# Side-chain swaps in an antibody Fv modelled against a CdiI immunity protein

The target is a CdiI immunity protein domain-containing protein, and the sequence used may be just one domain of it. The binder is an antibody Fv with chains VH and VL.

Target: MTVPTYSVADRFASWERLICRLEPGWDGDDFYPISAYDNDLDSRDALDQVMRALPEEANEGPLGQLLARLDTRFRAATVPDPELSLRPWVRPTTERPEEELGEWWKRKPVRVPWPE

Starting design: VH: QVQLPESGPRLVKPSETLSLTCSVSGESITTRGAAWTWIRQHPGKGLEWIGNINSAGLTFYSPSLKTRLTISIDTSKNQFYLRLNSATAADTAVYYCARAELSLFDIFTIVILIDVWGQGTTVTVSS VL: DIVMTQSPLSLPVTPGEPASISCRSSQSLVNSDGNNYLDWYLQKPGQSPQLLIYLASNRASGVPDRFSGSGSGTYFTLKISRVEAEDVGVYYCMQNREFPFTFGQGTKVEIK

Backbone model:
């Protein structure tokens, strides 16, 4: 979808901001519906595609190390969701077999950031 | 060394399909960090980017050609292809295949460098 | 599409003297990372194009330091500090800020 001719800074910032929303201590009060969460996970899919398009050494360098640290924070703020309980509201734009999905689709927030 | 010879018919009749092959040697076409690219150069004019395909099969096409254009890849033959349907005299050009290397310039900056070019092949569209 | 406009289109030069080529884009080439996504290519007579400069100011591997690029936003310059006979050919700027990638018309540099 996205050609890696673009800076990834915006995608990293979006991923970090989502993670901050999930973590204890988030004090923002902006409107954040479940559809925004879905969009943020689609954005992480796009980032995954960029990382897969880069030479393998990128994952060992500063970019890959930063992504690994952010993903660790995401994991700490979520739990496994093997039943995919947030469907149909949270699902990848392009469906794939479960083993090909990024882990972010297969986890759910411990503390939901969207309103009831 | 990476080499990118182009091959295919040099003369194409109007309304027929222009088809070219780029044979990649010195590197696997499945190498991550590569976008396999077609560029053409019209007689007496400059360069025009046509489109590319990466090892995952993702394609990007010039909008002006998109409706007639197919770029495809065959990893078993280490080749990628250009098909341009409904050829007209405006498609007469030297066609280059090229490797666009994706690399990390900065922590967040990804550049695409068109760093290896084929020798070019002239295709004439004429009755 | 982003339109790239080069000036001059023809540049006769005397070896040993400086040369300058400008390139203007119809939209800013700055991305969110602060970089300008503008490349320069040289096509020597009878050859395929070769990359000279990327991200406006960075020399590609093997490119002599007499070549330099500068500029930002919508206006960019390629300079050759001291032209050599081997520098003749057609120079192209290209933007890769967004698809489709687009080239300038070319500047033909030749010895006068």

The site combines the target's N-terminal loop (M1 to Y6), helical residues V8, A9 and F12, a stretch from Q49 to E56, and helical residues N59, P62, L63 and L66. Every structure and binding outcome below is computed, not measured. Binder residues carry VH or VL and are numbered sequentially along each chain, while unprefixed residues belong to the target.

At the start, VH R32 and VH G33 hydrogen-bond to the backbone between M51 and L54. CDR-H3 covers nonpolar side chains, and VL meets the N-terminal region. Each round is compared with the reference, the best design so far.

## 1. VH L104G, VH I110Q

Variant VH L104G with VH I110Q is predicted to behave as a compromised binder. In the reference, these CDR-H3 residues rest on L63 and L54 respectively, but the variant has no dependable placement. Removing one nonpolar side chain and making the other polar probably leaves those leucines poorly covered.

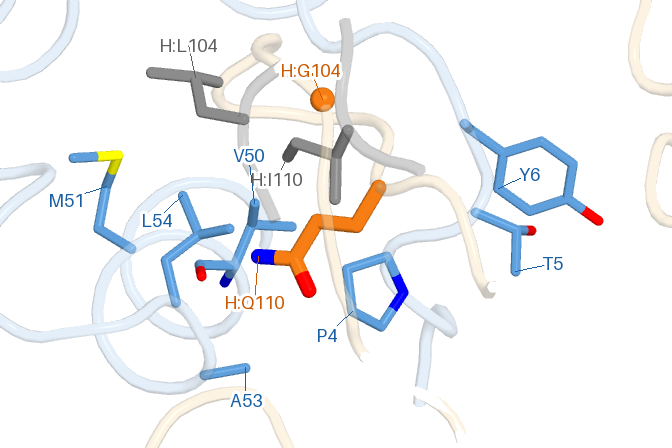
VH I110Q and VH L104G near V50, M51 and L54, overlaid on the earlier pose, with old side chains gray, new ones orange and target residues blue. Each close-up shows one of several predicted models, with close polar atoms joined by dashes; the text follows the consensus of the predictions, so the two can differ.

## 2. VH L102D, VH I110Q, VL R97K

Combining VH L102D, VH I110Q and VL R97K disfavors predicted binding. Beforehand, VH L102 grazes A53 and P55, VH I110 covers L54, and VL R97 grazes T5 and Y6. Afterwards the pose is uncertain. Charged or polar groups may suit this nonpolar patch poorly, although neither round tests VH I110Q alone.

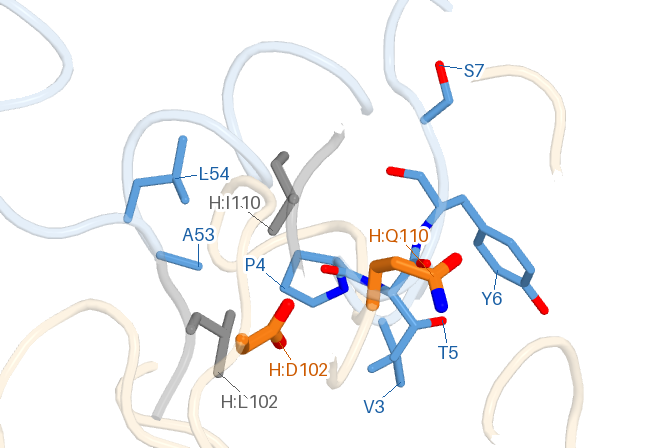
VH I110Q and VH L102D near T5, A53 and L54, overlaid on the earlier pose.

## 3. VH A56D

Introduce VH A56D and the predicted result is an improvement in binding. The CDR-H2 alanine has no stable target contact, whereas the aspartate forms a salt bridge with R52. That charge pairing likely outweighs the loss of contact between VL F99 and V3. The variant becomes the reference.

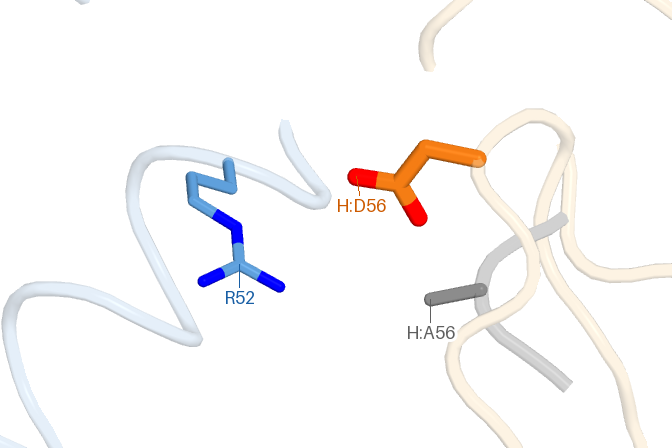
VH A56D beside R52.

## 4. VH S103F, VH I112Y

With VH S103F and VH I112Y, predicted binding stays about level. In CDR-H3, the phenylalanine gives up the serine's faint touch on L54, and the tyrosine lies against Y6 as the isoleucine does. The larger rings find no new partner, and neither swap is kept.

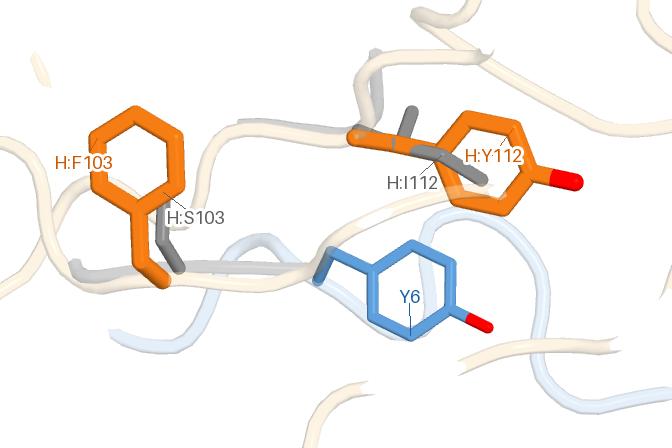
VH I112Y and VH S103F, shown with Y6.

## 5. VH F60Y, VH L102V

The VH F60Y and VH L102V variant shows improved binding in the model. VH position 60, in CDR-H2, shifts from P4 to M1, and VH position 102 from Y6 to A53. VH I110 also gains contact with V50. The shorter valine may let CDR-H3 settle closer, though the effects cannot be separated. Both swaps enter the reference.

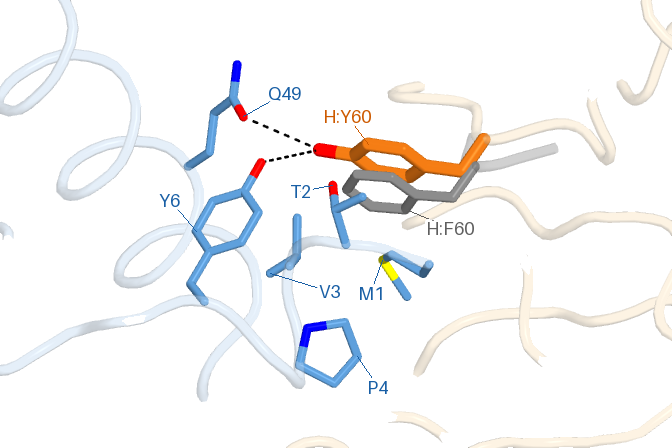
VH F60Y near M1, T2, V3 and P4.

## 6. VH F108S, VL Y37F, VL F101M

Variant VH F108S, VL Y37F and VL F101M behaves as a severely compromised binder in the prediction, with no reliable pose. In the reference, VH F108 of CDR-H3 nestles among V8, A9, F12, L63 and L66. VL F101 meets P4, and VL Y37 makes no lasting contact. A small polar serine cannot fill that hydrophobic patch, making it the likeliest cause among these swaps.

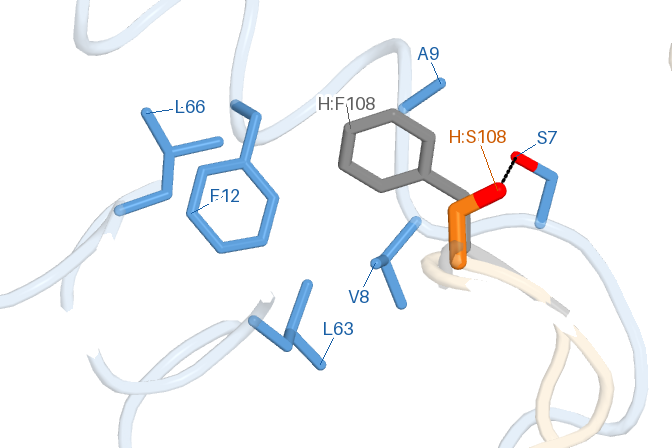
VH F108S beside V8, A9, F12, L63 and L66.

## 7. VH G33V, VH L104M

Together, VH G33V and VH L104M strongly disfavor predicted binding. The reference has a backbone-to-backbone hydrogen bond between VH G33 of CDR-H1 and A53, while VH L104 covers L54 and L63. The variant cannot be placed reliably. A branched side chain may obstruct the close approach that glycine allows, though the methionine could also contribute.

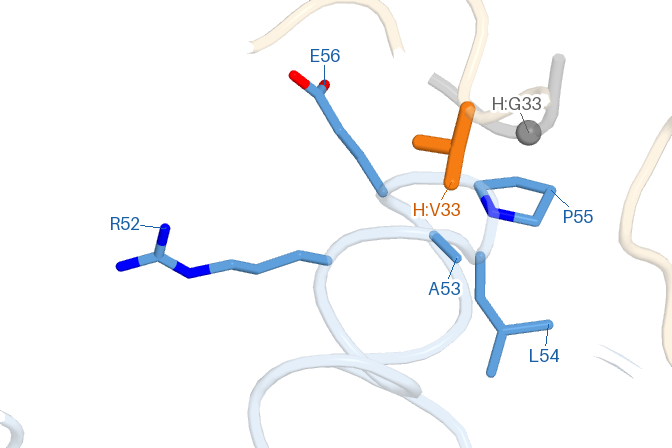
VH G33V near R52, A53 and L54, overlaid on the earlier pose.

## 8. VH G33W, VH L58N, VH I107V

Introduce VH G33W, VH L58N and VH I107V and the model gives a steep decline in binding, with no settled pose. The original residues contact A53, Q49 and the P62/L63 pair respectively. Tryptophan plausibly crowds the backbone bond to A53, while the other swaps reduce nonpolar surface in CDR-H2 and CDR-H3.

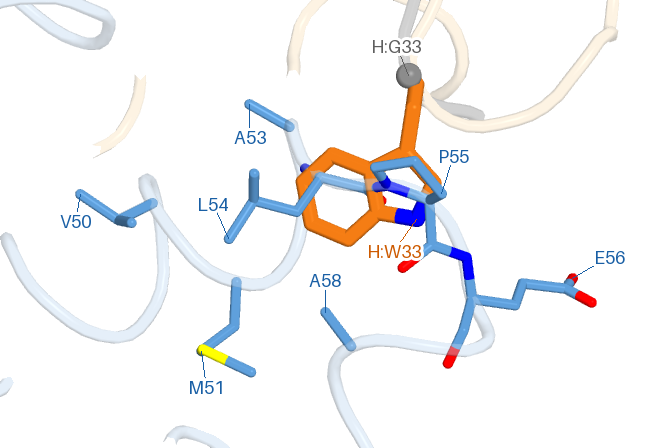
VH G33W near A53, L54 and P55, overlaid on the earlier pose.

## 9. VH Y60N

For VH Y60N, predicted binding stays essentially put. The tyrosine rests against M1, whereas the asparagine only brushes T2. This isolated swap suggests that a ring against the target's N-terminus is dispensable. The reference retains tyrosine.

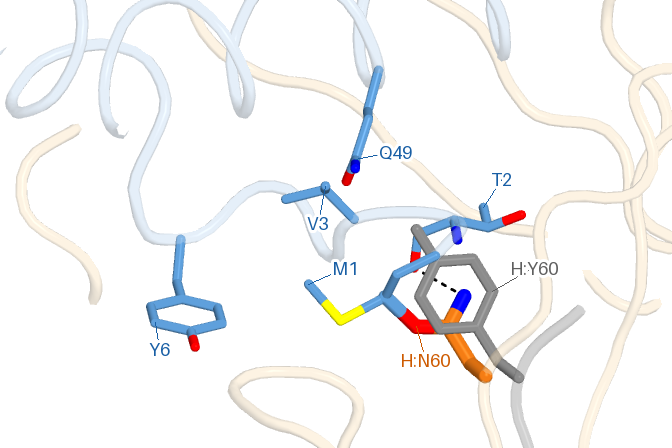
VH Y60N near M1, T2 and V3.

## 10. VH V102I, VH F108L, VL N96L

The VH V102I, VH F108L and VL N96L variant shows reduced predicted binding. VH L108 still reaches V8, A9 and F12 but loses L63 and L66, and VH I107 also loses L63. VH I102 only skims A53, L54 and P55, where valine sits firmly on A53. In CDR-L3, the backbone hydrogen bond from VL position 96 to T5 disappears. Hydrophobic character alone seems insufficient without the matching shape.

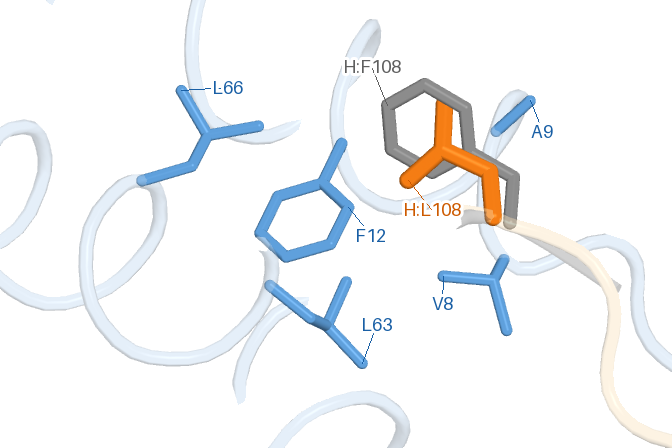
VH F108L beside V8, A9, F12, L63 and L66.

## 11. VH G33Y, VH V102F, VL N96Y

Variant VH G33Y, VH V102F and VL N96Y is modelled as a far poorer binder whose position is unresolved. In the reference, VH G33 and VH V102 both meet A53, and the VL N96 backbone bonds to T5. Aromatic rings probably overfill the space around A53. Each glycine replacement so far accompanies a large predicted loss, though always alongside other swaps.

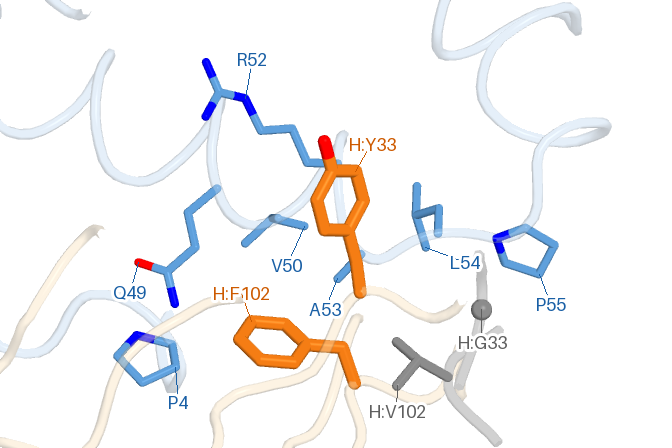
VH V102F and VH G33Y around R52, A53 and L54.

## 12. VH Y60F, VH V102T, VH I112L

The combination of VH Y60F, VH V102T and VH I112L strongly disfavors binding in the model. The reference residues touch M1, A53 and P4 respectively, and the variant has no trustworthy pose. Since VH position 60 tolerates asparagine, suspicion falls on CDR-H3. Threonine resembles valine in shape but brings a hydroxyl to a nonpolar contact, and leucine branches differently from isoleucine.

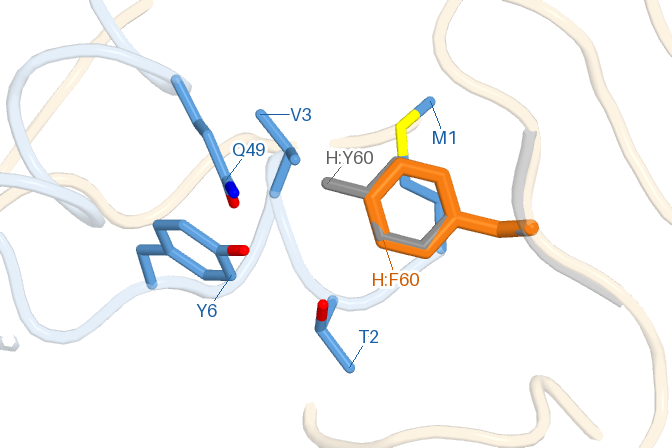
VH Y60F near M1, T2 and V3, overlaid on the earlier pose.

## 13. VH V102A

Introduce VH V102A and the prediction is a sharp decline in binding. Valine sits against A53, but with alanine no convincing complex emerges. Here the effect belongs to a single swap. The missing methyl groups probably leave a gap at A53 or deprive CDR-H3 of support.

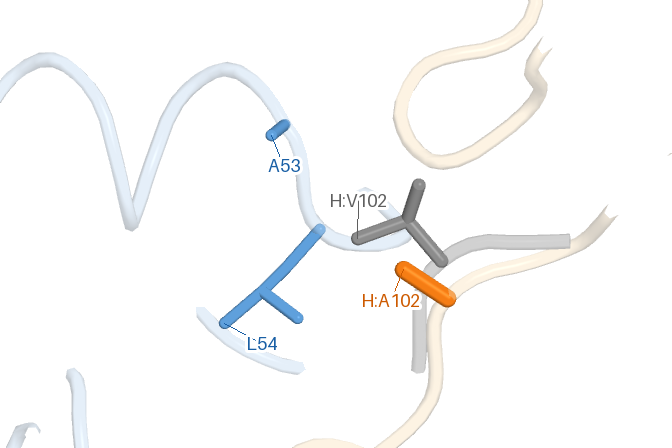
VH V102A beside A53 and L54.

## 14. VH T31K, VH N54F, VL N36S

With VH T31K, VH N54F and VL N36S, predicted binding goes up. In CDR-H2, phenylalanine turns a glancing contact with A53 into firm packing. The other swaps, in CDR-H1 and CDR-L1, have no stable target contact before or after. Elsewhere, VH R32 gains P55, VH Y60 gains P4 and VH I110 gains T5, while VH L104 loses L54. The new ring is a plausible but unproven cause, and all three swaps enter the reference.

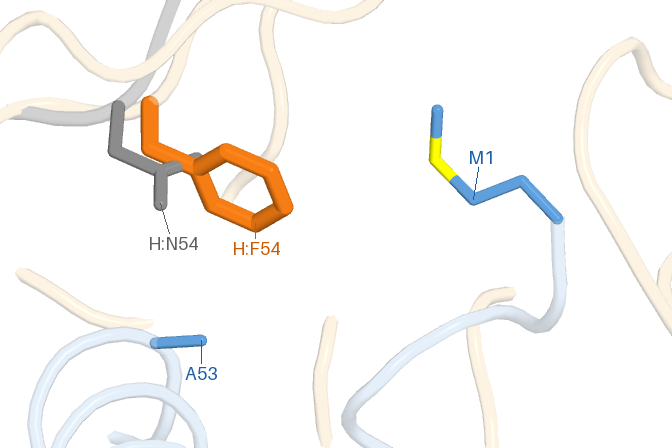
VH N54F with M1 and A53.

## 15. VH V102K, VH I112M

The VH V102K and VH I112M variant shows greatly reduced predicted binding. The reference residues lie against A53 and Y6 respectively, whereas the variant lacks a well-defined pose. A long, charged lysine is probably a poor match for the compact nonpolar contact at A53. The methionine's share is unknown.

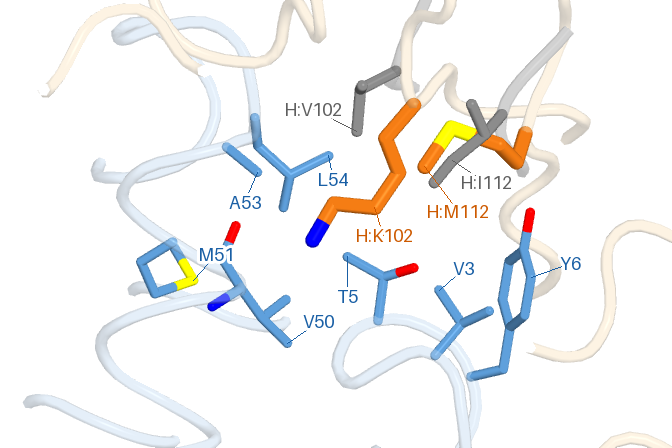
VH V102K and VH I112M near Y6, A53 and L54, overlaid on the earlier pose.

## 16. VH Y60N, VL D33E, VL R97Y

Variant VH Y60N, VL D33E and VL R97Y is predicted to behave as an improved binder. In CDR-L3, arginine only grazes V3 and Y6, whereas tyrosine lies against Y6 and bonds to T5 through its own backbone. VL Y37 now touches T5 and hydrogen-bonds to its backbone. VH N60 trades packing against M1 and P4 for light contact with M1 and T2, and VL position 33 remains unengaged.

VH I112 loses Y6, and the hydrogen bonds from VL N31 to Y6 and from VL F99 to M1 also go. Because VH Y60N alone is neutral in round 9, the rearrangement around VL Y97 is the likelier source of the gain. All three swaps are carried forward.

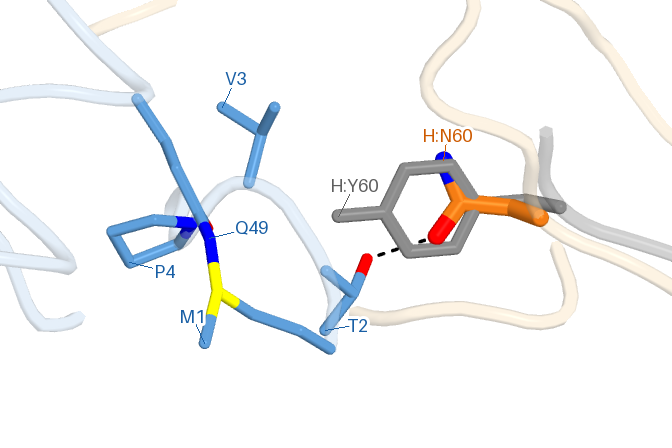
VH Y60N near M1, T2, V3 and P4.

## 17. VH I29V, VL Y97L, VL F99Y

The set VH I29V, VL Y97L and VL F99Y disfavors predicted binding. VL L97 preserves the bond to T5 and the contact with Y6, VL Y99 still meets T2, and VH position 29 stays unengaged. The swapped residues' contacts therefore do not explain the decline. The loss of VH I110 against T5 and of VL Y37 against Y6 suggests a looser fit nearby. The reference is unchanged.

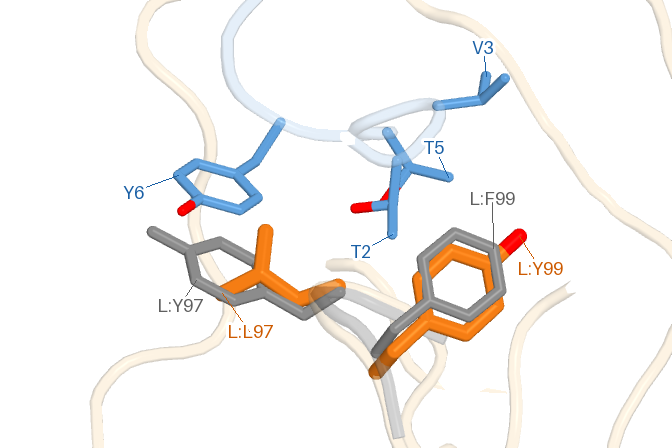
VL Y97L and VL F99Y near T2, V3, T5 and Y6.

## Final design

The best design comes from round 16. It carries VH T31K, VH N54F, VH A56D, VH F60N, VH L102V, VL D33E, VL N36S and VL R97Y. It is predicted to bind far better than the starting design, and its interface is modelled with confidence.

Final design: VH: QVQLPESGPRLVKPSETLSLTCSVSGESITKRGAAWTWIRQHPGKGLEWIGNIFSDGLTNYSPSLKTRLTISIDTSKNQFYLRLNSATAADTAVYYCARAEVSLFDIFTIVILIDVWGQGTTVTVSS VL: DIVMTQSPLSLPVTPGEPASISCRSSQSLVNSEGNSYLDWYLQKPGQSPQLLIYLASNRASGVPDRFSGSGSGTYFTLKISRVEAEDVGVYYCMQNYEFPFTFGQGTKVEIK

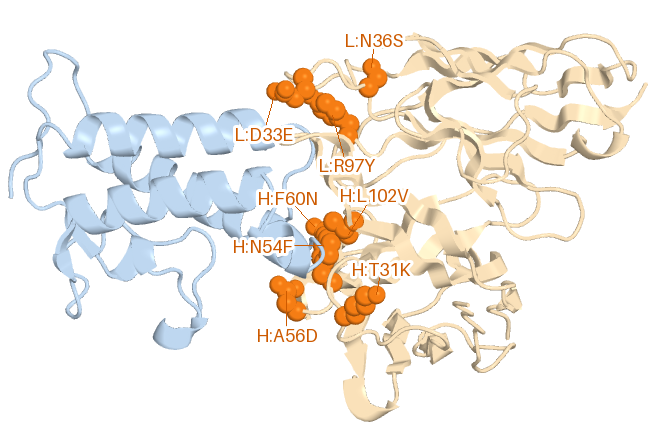
The whole final complex, with the target pale blue, the binder pale orange and side chains that differ from the start as orange spheres.

## What the target wants from a binder

The predictions favor a hydrophobic CDR-H3 with closely matched shapes. VH F108 spans V8, A9, F12 and L63, supported by VH L104 on L54 and L63, VH I107 on P62, L63 and L66, and VH I110 on T5, V8, V50 and L54. Variants that shrink these side chains or make them polar fare worse, though always in combination with other swaps.

Around A53, the predictions favor glycine at VH 33 for the backbone bond, valine at VH 102 and phenylalanine at VH 54. Alanine at VH 102 is sharply disfavored by itself, and bulkier, polar or charged replacements for the valine appear only in poorer variants. Nearby, VH R32 bonds to the target backbone, and an aspartate at VH 56 improves predicted binding on its own, pairing with R52.

At T5 and Y6, the favored arrangement has tyrosines at VL 37 and VL 97, combining packing with hydrogen bonds that involve backbone atoms. VH 60, at the target's N-terminus, is more permissive. The main things to avoid, by these predictions, are added bulk at VH 33, a smaller side chain at VH 102 or VH 108, and polar groups on the hydrophobic face of CDR-H3.